The target, an acyl carrier protein from an unclassified Streptomyces: MTTTDEDLIRRLMDLIKERIAQAAGIDAGNLEDDVLLFPDLAPDLGIDIDAPDVHTDPQVSLDSLDILDMLVAFEESFGVRYRVAGEGAEAVSPGLIATPRRIASFILSTVPPEQVAAGLRARRPG

The starting binder, an 84-residue minibinder: SRQPRRMIDLLYRIERRYGPEFIAVLRRFAAEHPEAGFTEEHIEAVEAGDPADAAALAELPEETLFGVLRFAIPEFLPGLRYLR

Predicted complex (target, then binder):
Amino acid sequence: MTTTDEDLIRRLMDLIKERIAQAAGIDAGNLEDDVLLFPDLAPDLGIDIDAPDVHTDPQVSLDSLDILDMLVAFEESFGVRYRVAGEGAEAVSPGLIATPRRIASFILSTVPPEQVAAGLRARRPG
Amino acid sequence: SRQPRRMIDLLYRIERRYGPEFIAVLRRFAAEHPEAGFTEEHIEAVEAGDPADAAALAELPEETLFGVLRFAIPEFLPGLRYLR
């Protein structure tokens, strides 16, 4: 089970990095698993830039539309839900989507592994 | 820069995911912000879901499209309530 999850998280991080590269117009091969995706927004969102699993890269800075576009794409591919505002305080914390590793971990924590695997197969390079 | 087409595409994609719930939010925006020029015609274009027929949406000012998304996003993606 953990070995299968480790394979899925690796594949998710690679897909996330390709999506980010596409959205931001940068080279996916240069993206680290722990790179902070939106450093200009991080202070307002309360993200700890000194956390050991957060690395800064001056060439990486997604804006709000980049982030929205990416999150919508993950809903489409994997069926993840980010909780509609309403009755409860069950909003996704911005820290959970701050790096490729954190996004991948979030998806695996909320979507069954078999559904993640199906989404990864449907996203095969053409 | 290339923001109007991205924002129109996002409206369609969110509608495909949330359906009538999203359409209700768009109607609320139109009622609360009549000065924005976002009308029932635009809402019907989003509901129809055909980008090829989206001429009315393409004529909207960028700030109108931004305003619609800023209004709607806290309802569906509350962690992004600070869209800038």

The site centred on the target's helical stretch from S64 to E76, where the nonpolar L65, L68 and V72 lay among the acidic D66, D69, E75 and E76. The binder's first helix rested on this stretch, while a loop near its C terminus reached the target's L68, D44 and the segment around Y82 and R83. All structures and outcomes here were predicted computationally, and none was tested by experiment.

The first mutant carried L10→Y in the binder's first helix, and was predicted to bind far less avidly. Leucine had nestled among the target's L65, L68, D69 and V72. Tyrosine hydrogen-bonded to D69 but lost L65 and V72, and the binder's M7 also came off L65. The bulky ring probably fitted this nonpolar patch poorly.

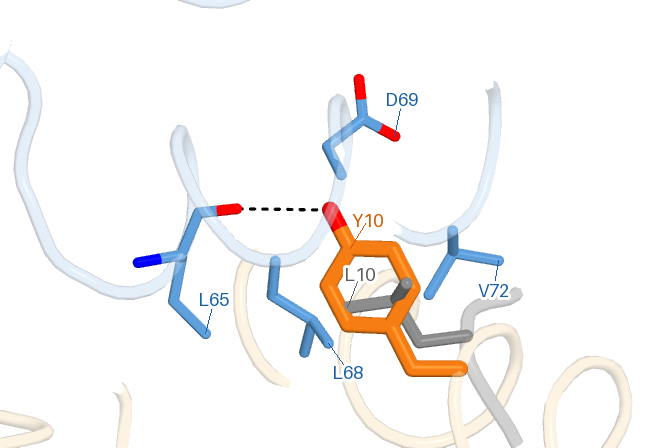
L10→Y beside the target's L65, L68, D69 and V72, with the old side chain gray, the new one orange and target residues blue. Each close-up shows one of several predicted models, with close polar atoms joined by dashes; the text counts only contacts that most of the models share.

The R17→L mutant, changed further along that helix, outperformed the starting design in predicted binding. Arginine had hydrogen-bonded to the backbone of the target's G79 and V80, but also held its positive charge near the target's R81. Leucine simply lay against the target's E75 and E76, so relief of repulsion was a plausible explanation. L17 was carried forward.

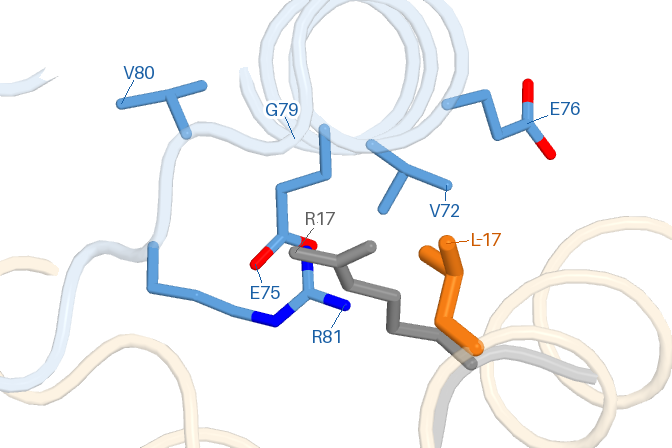
R17→L beside the target's E75, E76, G79, V80 and R81.

P78→Y, in the binder's loop, made no real difference to predicted binding and was not kept. Proline had only grazed the target's Y82, R83 and A91, and tyrosine settled against A91 alone, apparently too little contact to matter.

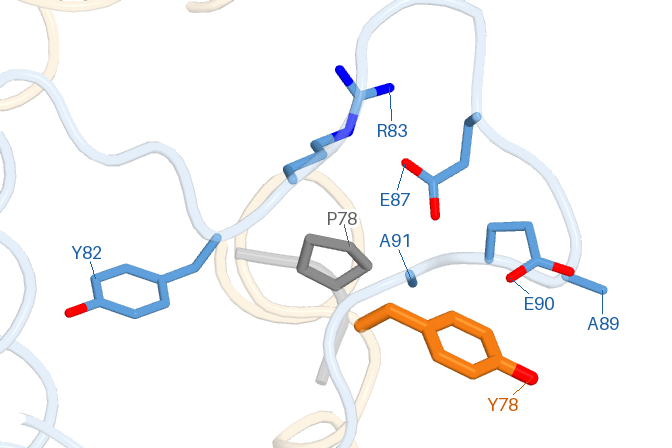
P78→Y near the target's Y82, R83 and A91.

With M7→S in the first helix, the binder was expected to hold the target less tightly than the best design so far. Methionine had covered the target's L65, whereas serine made no lasting contact. The binder's F66 picked up L65, but this seemingly did not replace the longer side chain.

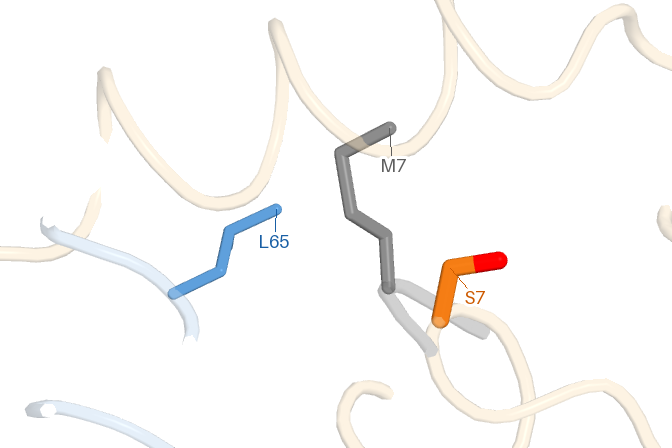
M7→S beside the target's L65.

The mutant combining R13→F in the first helix with L83→E in the loop fell far short of the best design so far in predicted binding. R13 had formed salt bridges with the target's D69 and E76 and leaned on V72, while L83 had touched the target's S64. The mutant had no reliable placement, so its contacts could not be read. Removing a positive charge and adding a negative one probably both suited this acidic surface badly, but their effects were not separated.

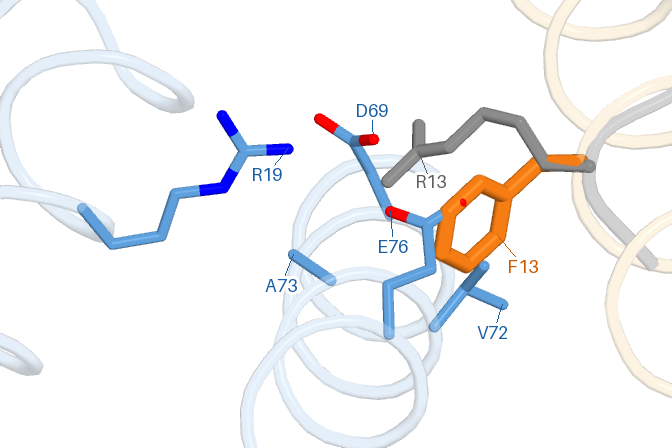
R13→F, laid onto the earlier design's pose, near the target's D69, V72 and E76.

Two loop substitutions, I73→Y and F76→L, together made predicted binding stronger, and both were kept. Isoleucine had touched only the target's L68; tyrosine also reached the target's Y82 and R83 and hydrogen-bonded to its E75. As the binder shifted, position 76 left the target's R83 for its L71, Y82, P94 and I97, a largely nonpolar setting suited to leucine. Either substitution could have contributed.

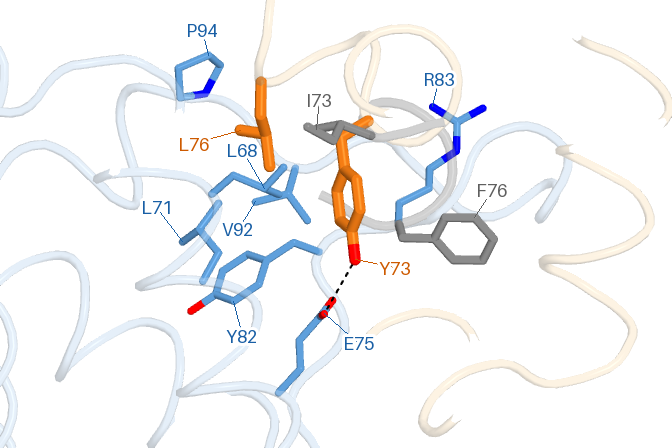
I73→Y and F76→L, with the old binder laid onto the new pose, among the target's L68, L71, E75, Y82, R83 and P94.

With F22→L in the second helix and Y73→L in the loop, the binder was predicted to bind much less avidly. F22 had merely brushed the target's V84, and leucine there found no stable partner. At position 73, leucine kept the target's L68 but gave up Y82, R83 and the hydrogen bond to E75, and the binder moved. That larger loss made position 73 the likelier cause.

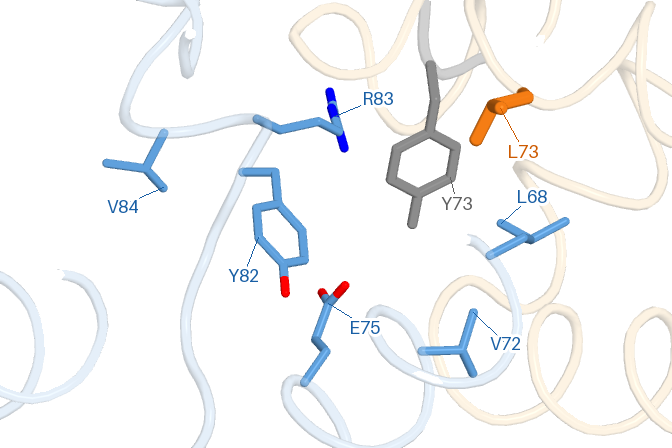
Y73→L beside the target's L68, E75, Y82 and R83.

A mutant with F66→Y and A72→S in the fifth helix, plus E75→G and L83→F in the loop, surpassed the best design so far in computed binding. Position 66 stayed on the target's S64, and position 72 traded a backbone hydrogen bond with the target's A85 for one with R83. Glycine gave up the glutamate's contact with the target's A91, while phenylalanine reached the target's L65 from a previously idle position. The binder's Y18 also gained a hydrogen bond to the target's R83 backbone. Added nonpolar contact and a more flexible loop may have helped, though no substitution could be singled out. All four were carried forward.

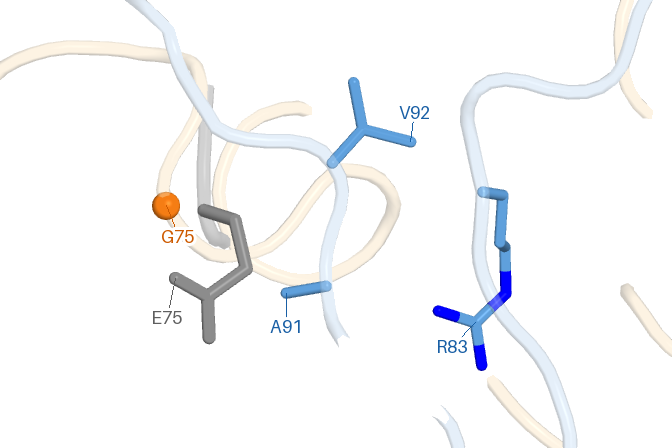
E75→G near the target's R83, A91 and V92.

Y73→L, this time alone, made predicted binding weaker. Leucine touched the target's L71, Y82 and R83 but lost L68 and the hydrogen bond to E75. The binder shifted, and its L10 and L77 also left L68. This suggested that tyrosine's ring and hydroxyl helped seat the wider interface.

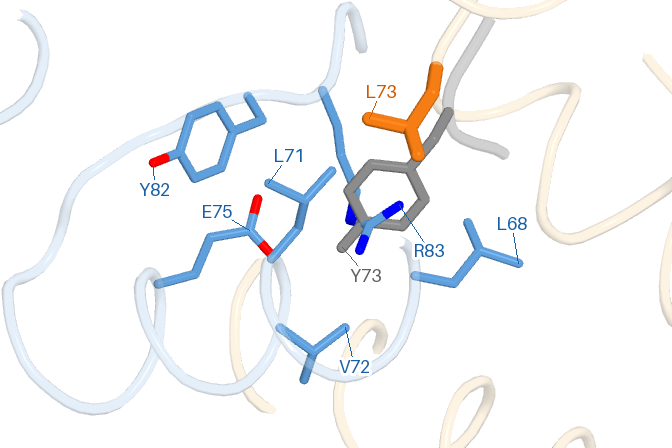
Y73→L among the target's L68, L71, E75, Y82 and R83.

With Y18→D, L69→W, L76→Y and P78→F together, the binder was expected to bind far more loosely. In the first helix, aspartate formed a salt bridge with the target's R83 but lost tyrosine's hydrogen bond to E75 and contact with R81. In the fifth helix, position 69 stayed on the target's L68. In the loop, Y76 kept the target's P94 and exchanged V92 for I97, while F78 abandoned proline's contacts with the target's L41, D44 and S64. The binder shifted, perhaps crowded by three larger rings, but the cause could not be isolated.

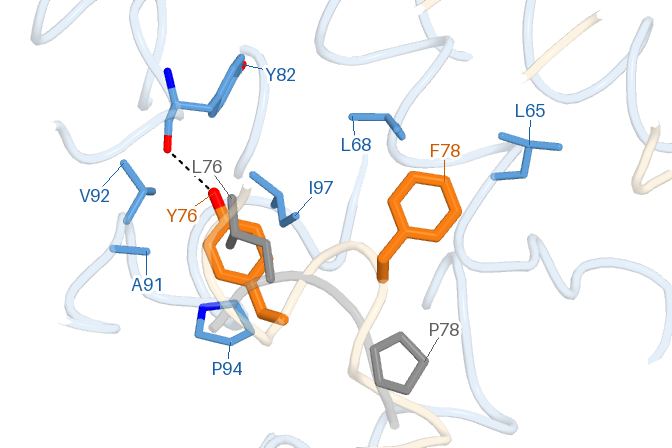
L76→Y and P78→F near the target's L68, V92, P94 and I97.

The Y18→E and L69→Y mutant trailed the best design so far in predicted binding. Glutamate formed salt bridges with the target's R81 and R83, but put a negative charge beside the target's E75, where tyrosine had made a hydrogen bond. Position 69 still touched the target's L68. An acid at 18 probably suited these mixed charges poorly, although both mutants testing one also enlarged residue 69.

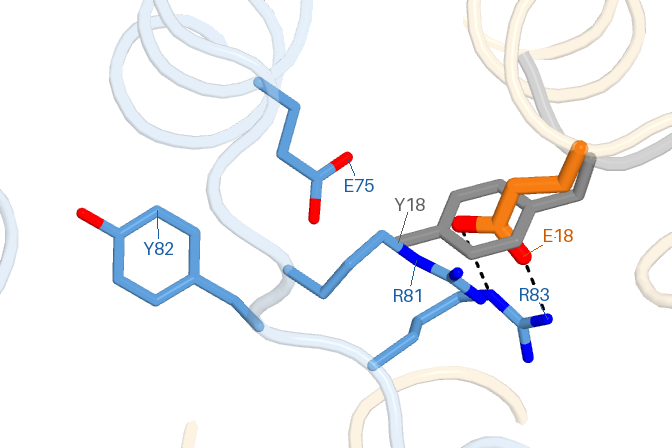
Y18→E beside the target's E75, R81 and R83.

R6→Y in the first helix and R28→W in the second together weakened predicted binding. Tyrosine touched the target's L65 and D69 and hydrogen-bonded to the L65 backbone, but arginine's salt bridge with D66 was gone. Tryptophan removed a positive charge near the target's R83 and rested on G86. The lost salt bridge was a plausible, unproven cause.

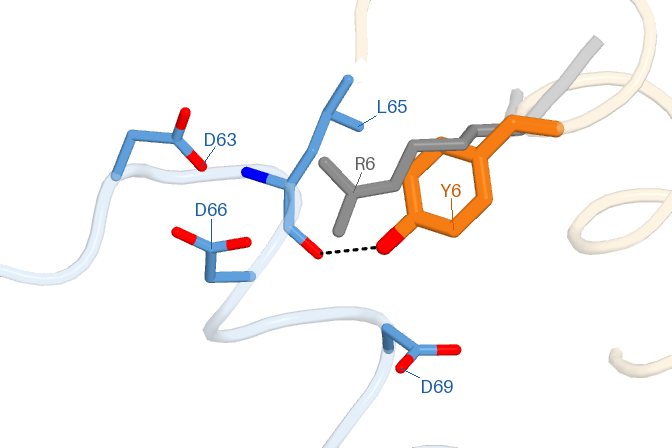
R6→Y beside the target's L65, D66 and D69.

With R28→E and, in the fifth helix, F71→Y, the binder was predicted to bind much as before, and neither was kept. Glutamate removed the like charge near the target's R83 without forming a lasting contact, and position 71 stayed clear of the target. Both positions appeared peripheral.

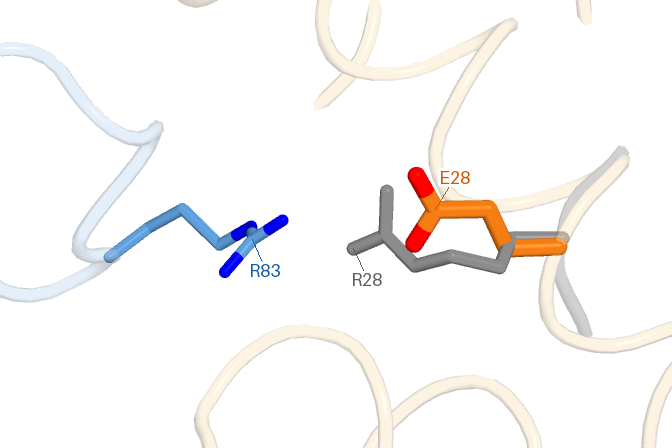
R28→E near the target's R83.

The L17→F mutant matched the best design so far in predicted binding, so leucine stayed. Phenylalanine kept the target's E75 and E76 and extended to G79 and R81. Extra contact along this polar edge seemingly added little.

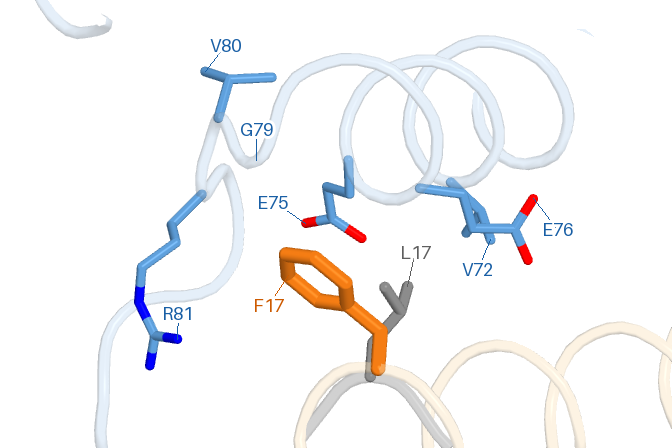
L17→F beside the target's E75, E76, G79 and R81.

L17→E with F83→V also left predicted binding about the same, and was not adopted. Glutamate formed a salt bridge with the target's R81 while staying against the acidic E76, and valine kept phenylalanine's contact with the target's L65. Leucine, phenylalanine and glutamate thus all seemed acceptable at 17, consistent with arginine's positive charge having been the drawback.

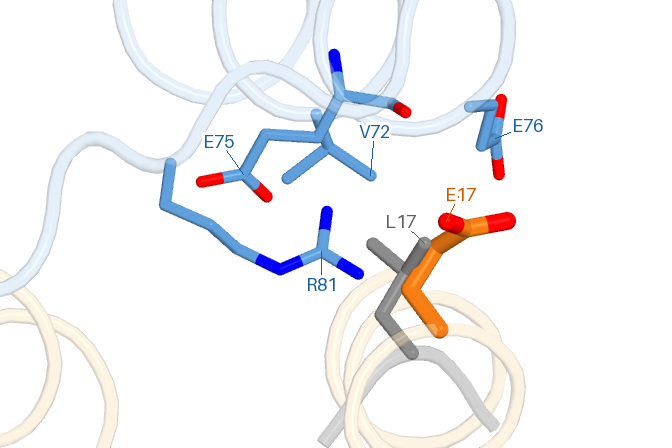
L17→E beside the target's E75, E76 and R81.

With four loop substitutions, L76→R, L77→F, Y82→I and F83→E, the binder was expected to bind less avidly. Arginine left the target's V92 and P94 to hydrogen-bond with the backbone of its Y82, and position 77 moved from the target's L68 to S64. Isoleucine lost the target's L41 and D44, and glutamate lost its L65. The binder shifted, and the combined loss of nonpolar contact probably explained the decline.

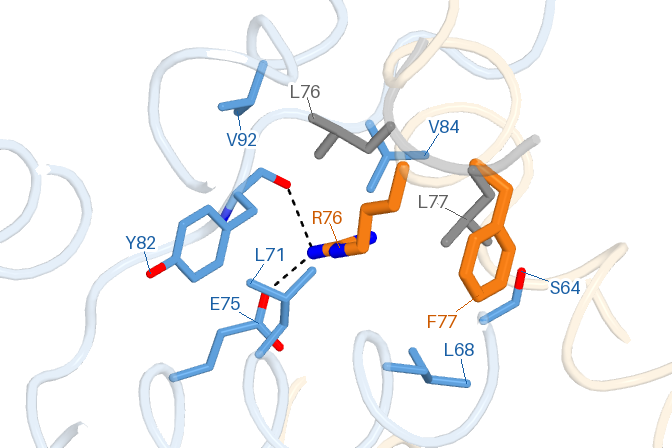
L76→R and L77→F near the target's S64, L68, Y82 and V92.

The Y73→W mutant underperformed the best design so far in predicted binding. Tryptophan kept the target's L68 and R83 and added V72, but lost Y82 and the hydrogen bond to E75. Like leucine, it seemed unable to supply tyrosine's combination of shape and a well-placed hydroxyl.

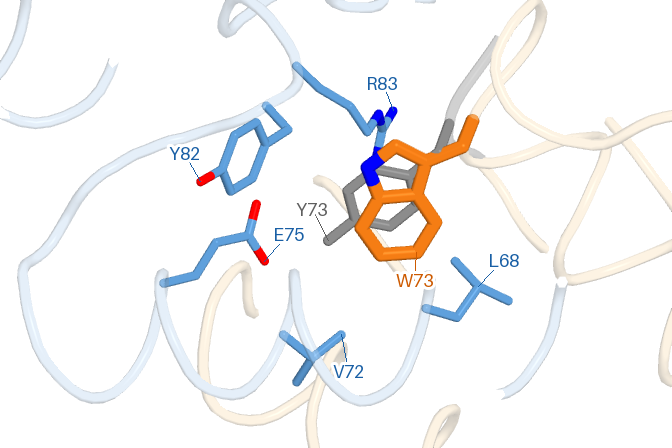
Y73→W among the target's L68, V72, E75, Y82 and R83.

The best design overall carried R17→L, F66→Y, A72→S, I73→Y, E75→G, F76→L and L83→F. It had a confidently modelled interface and was predicted to bind far better than the starting design.

Its sequence: SRQPRRMIDLLYRIERLYGPEFIAVLRRFAAEHPEAGFTEEHIEAVEAGDPADAAALAELPEETLYGVLRFSYPGLLPGLRYFR

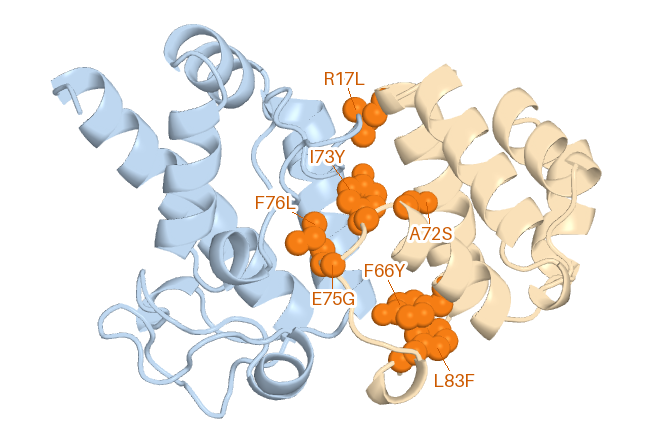
The final complex, with the target pale blue, the binder pale orange and side chains that differ from the start as orange spheres.

The predictions favored a binder that covered the target's L65, L68 and V72 with well-fitted nonpolar side chains, notably M7 and L10, where a smaller and a bulkier residue respectively did worse. They also favored tyrosine at binder position 73, spanning the target's L68, Y82 and R83 while hydrogen-bonding to its E75. At position 17, near the target's R81, they favored avoiding arginine but tolerated several alternatives.

Less firmly, because the substitutions came in groups, they favored the binder's R6 and R13 facing the target's D66, D69 and E76, and its Y18 as a second hydrogen-bond partner for the target's E75. In the binder's loop, they favored L76 against the target's V92 and P94, L77 against L68, and a nonpolar residue at 83 against L65. The substitutions to avoid were those that put acids at binder positions 18 or 83, or that gave up snug nonpolar packing for a new polar contact.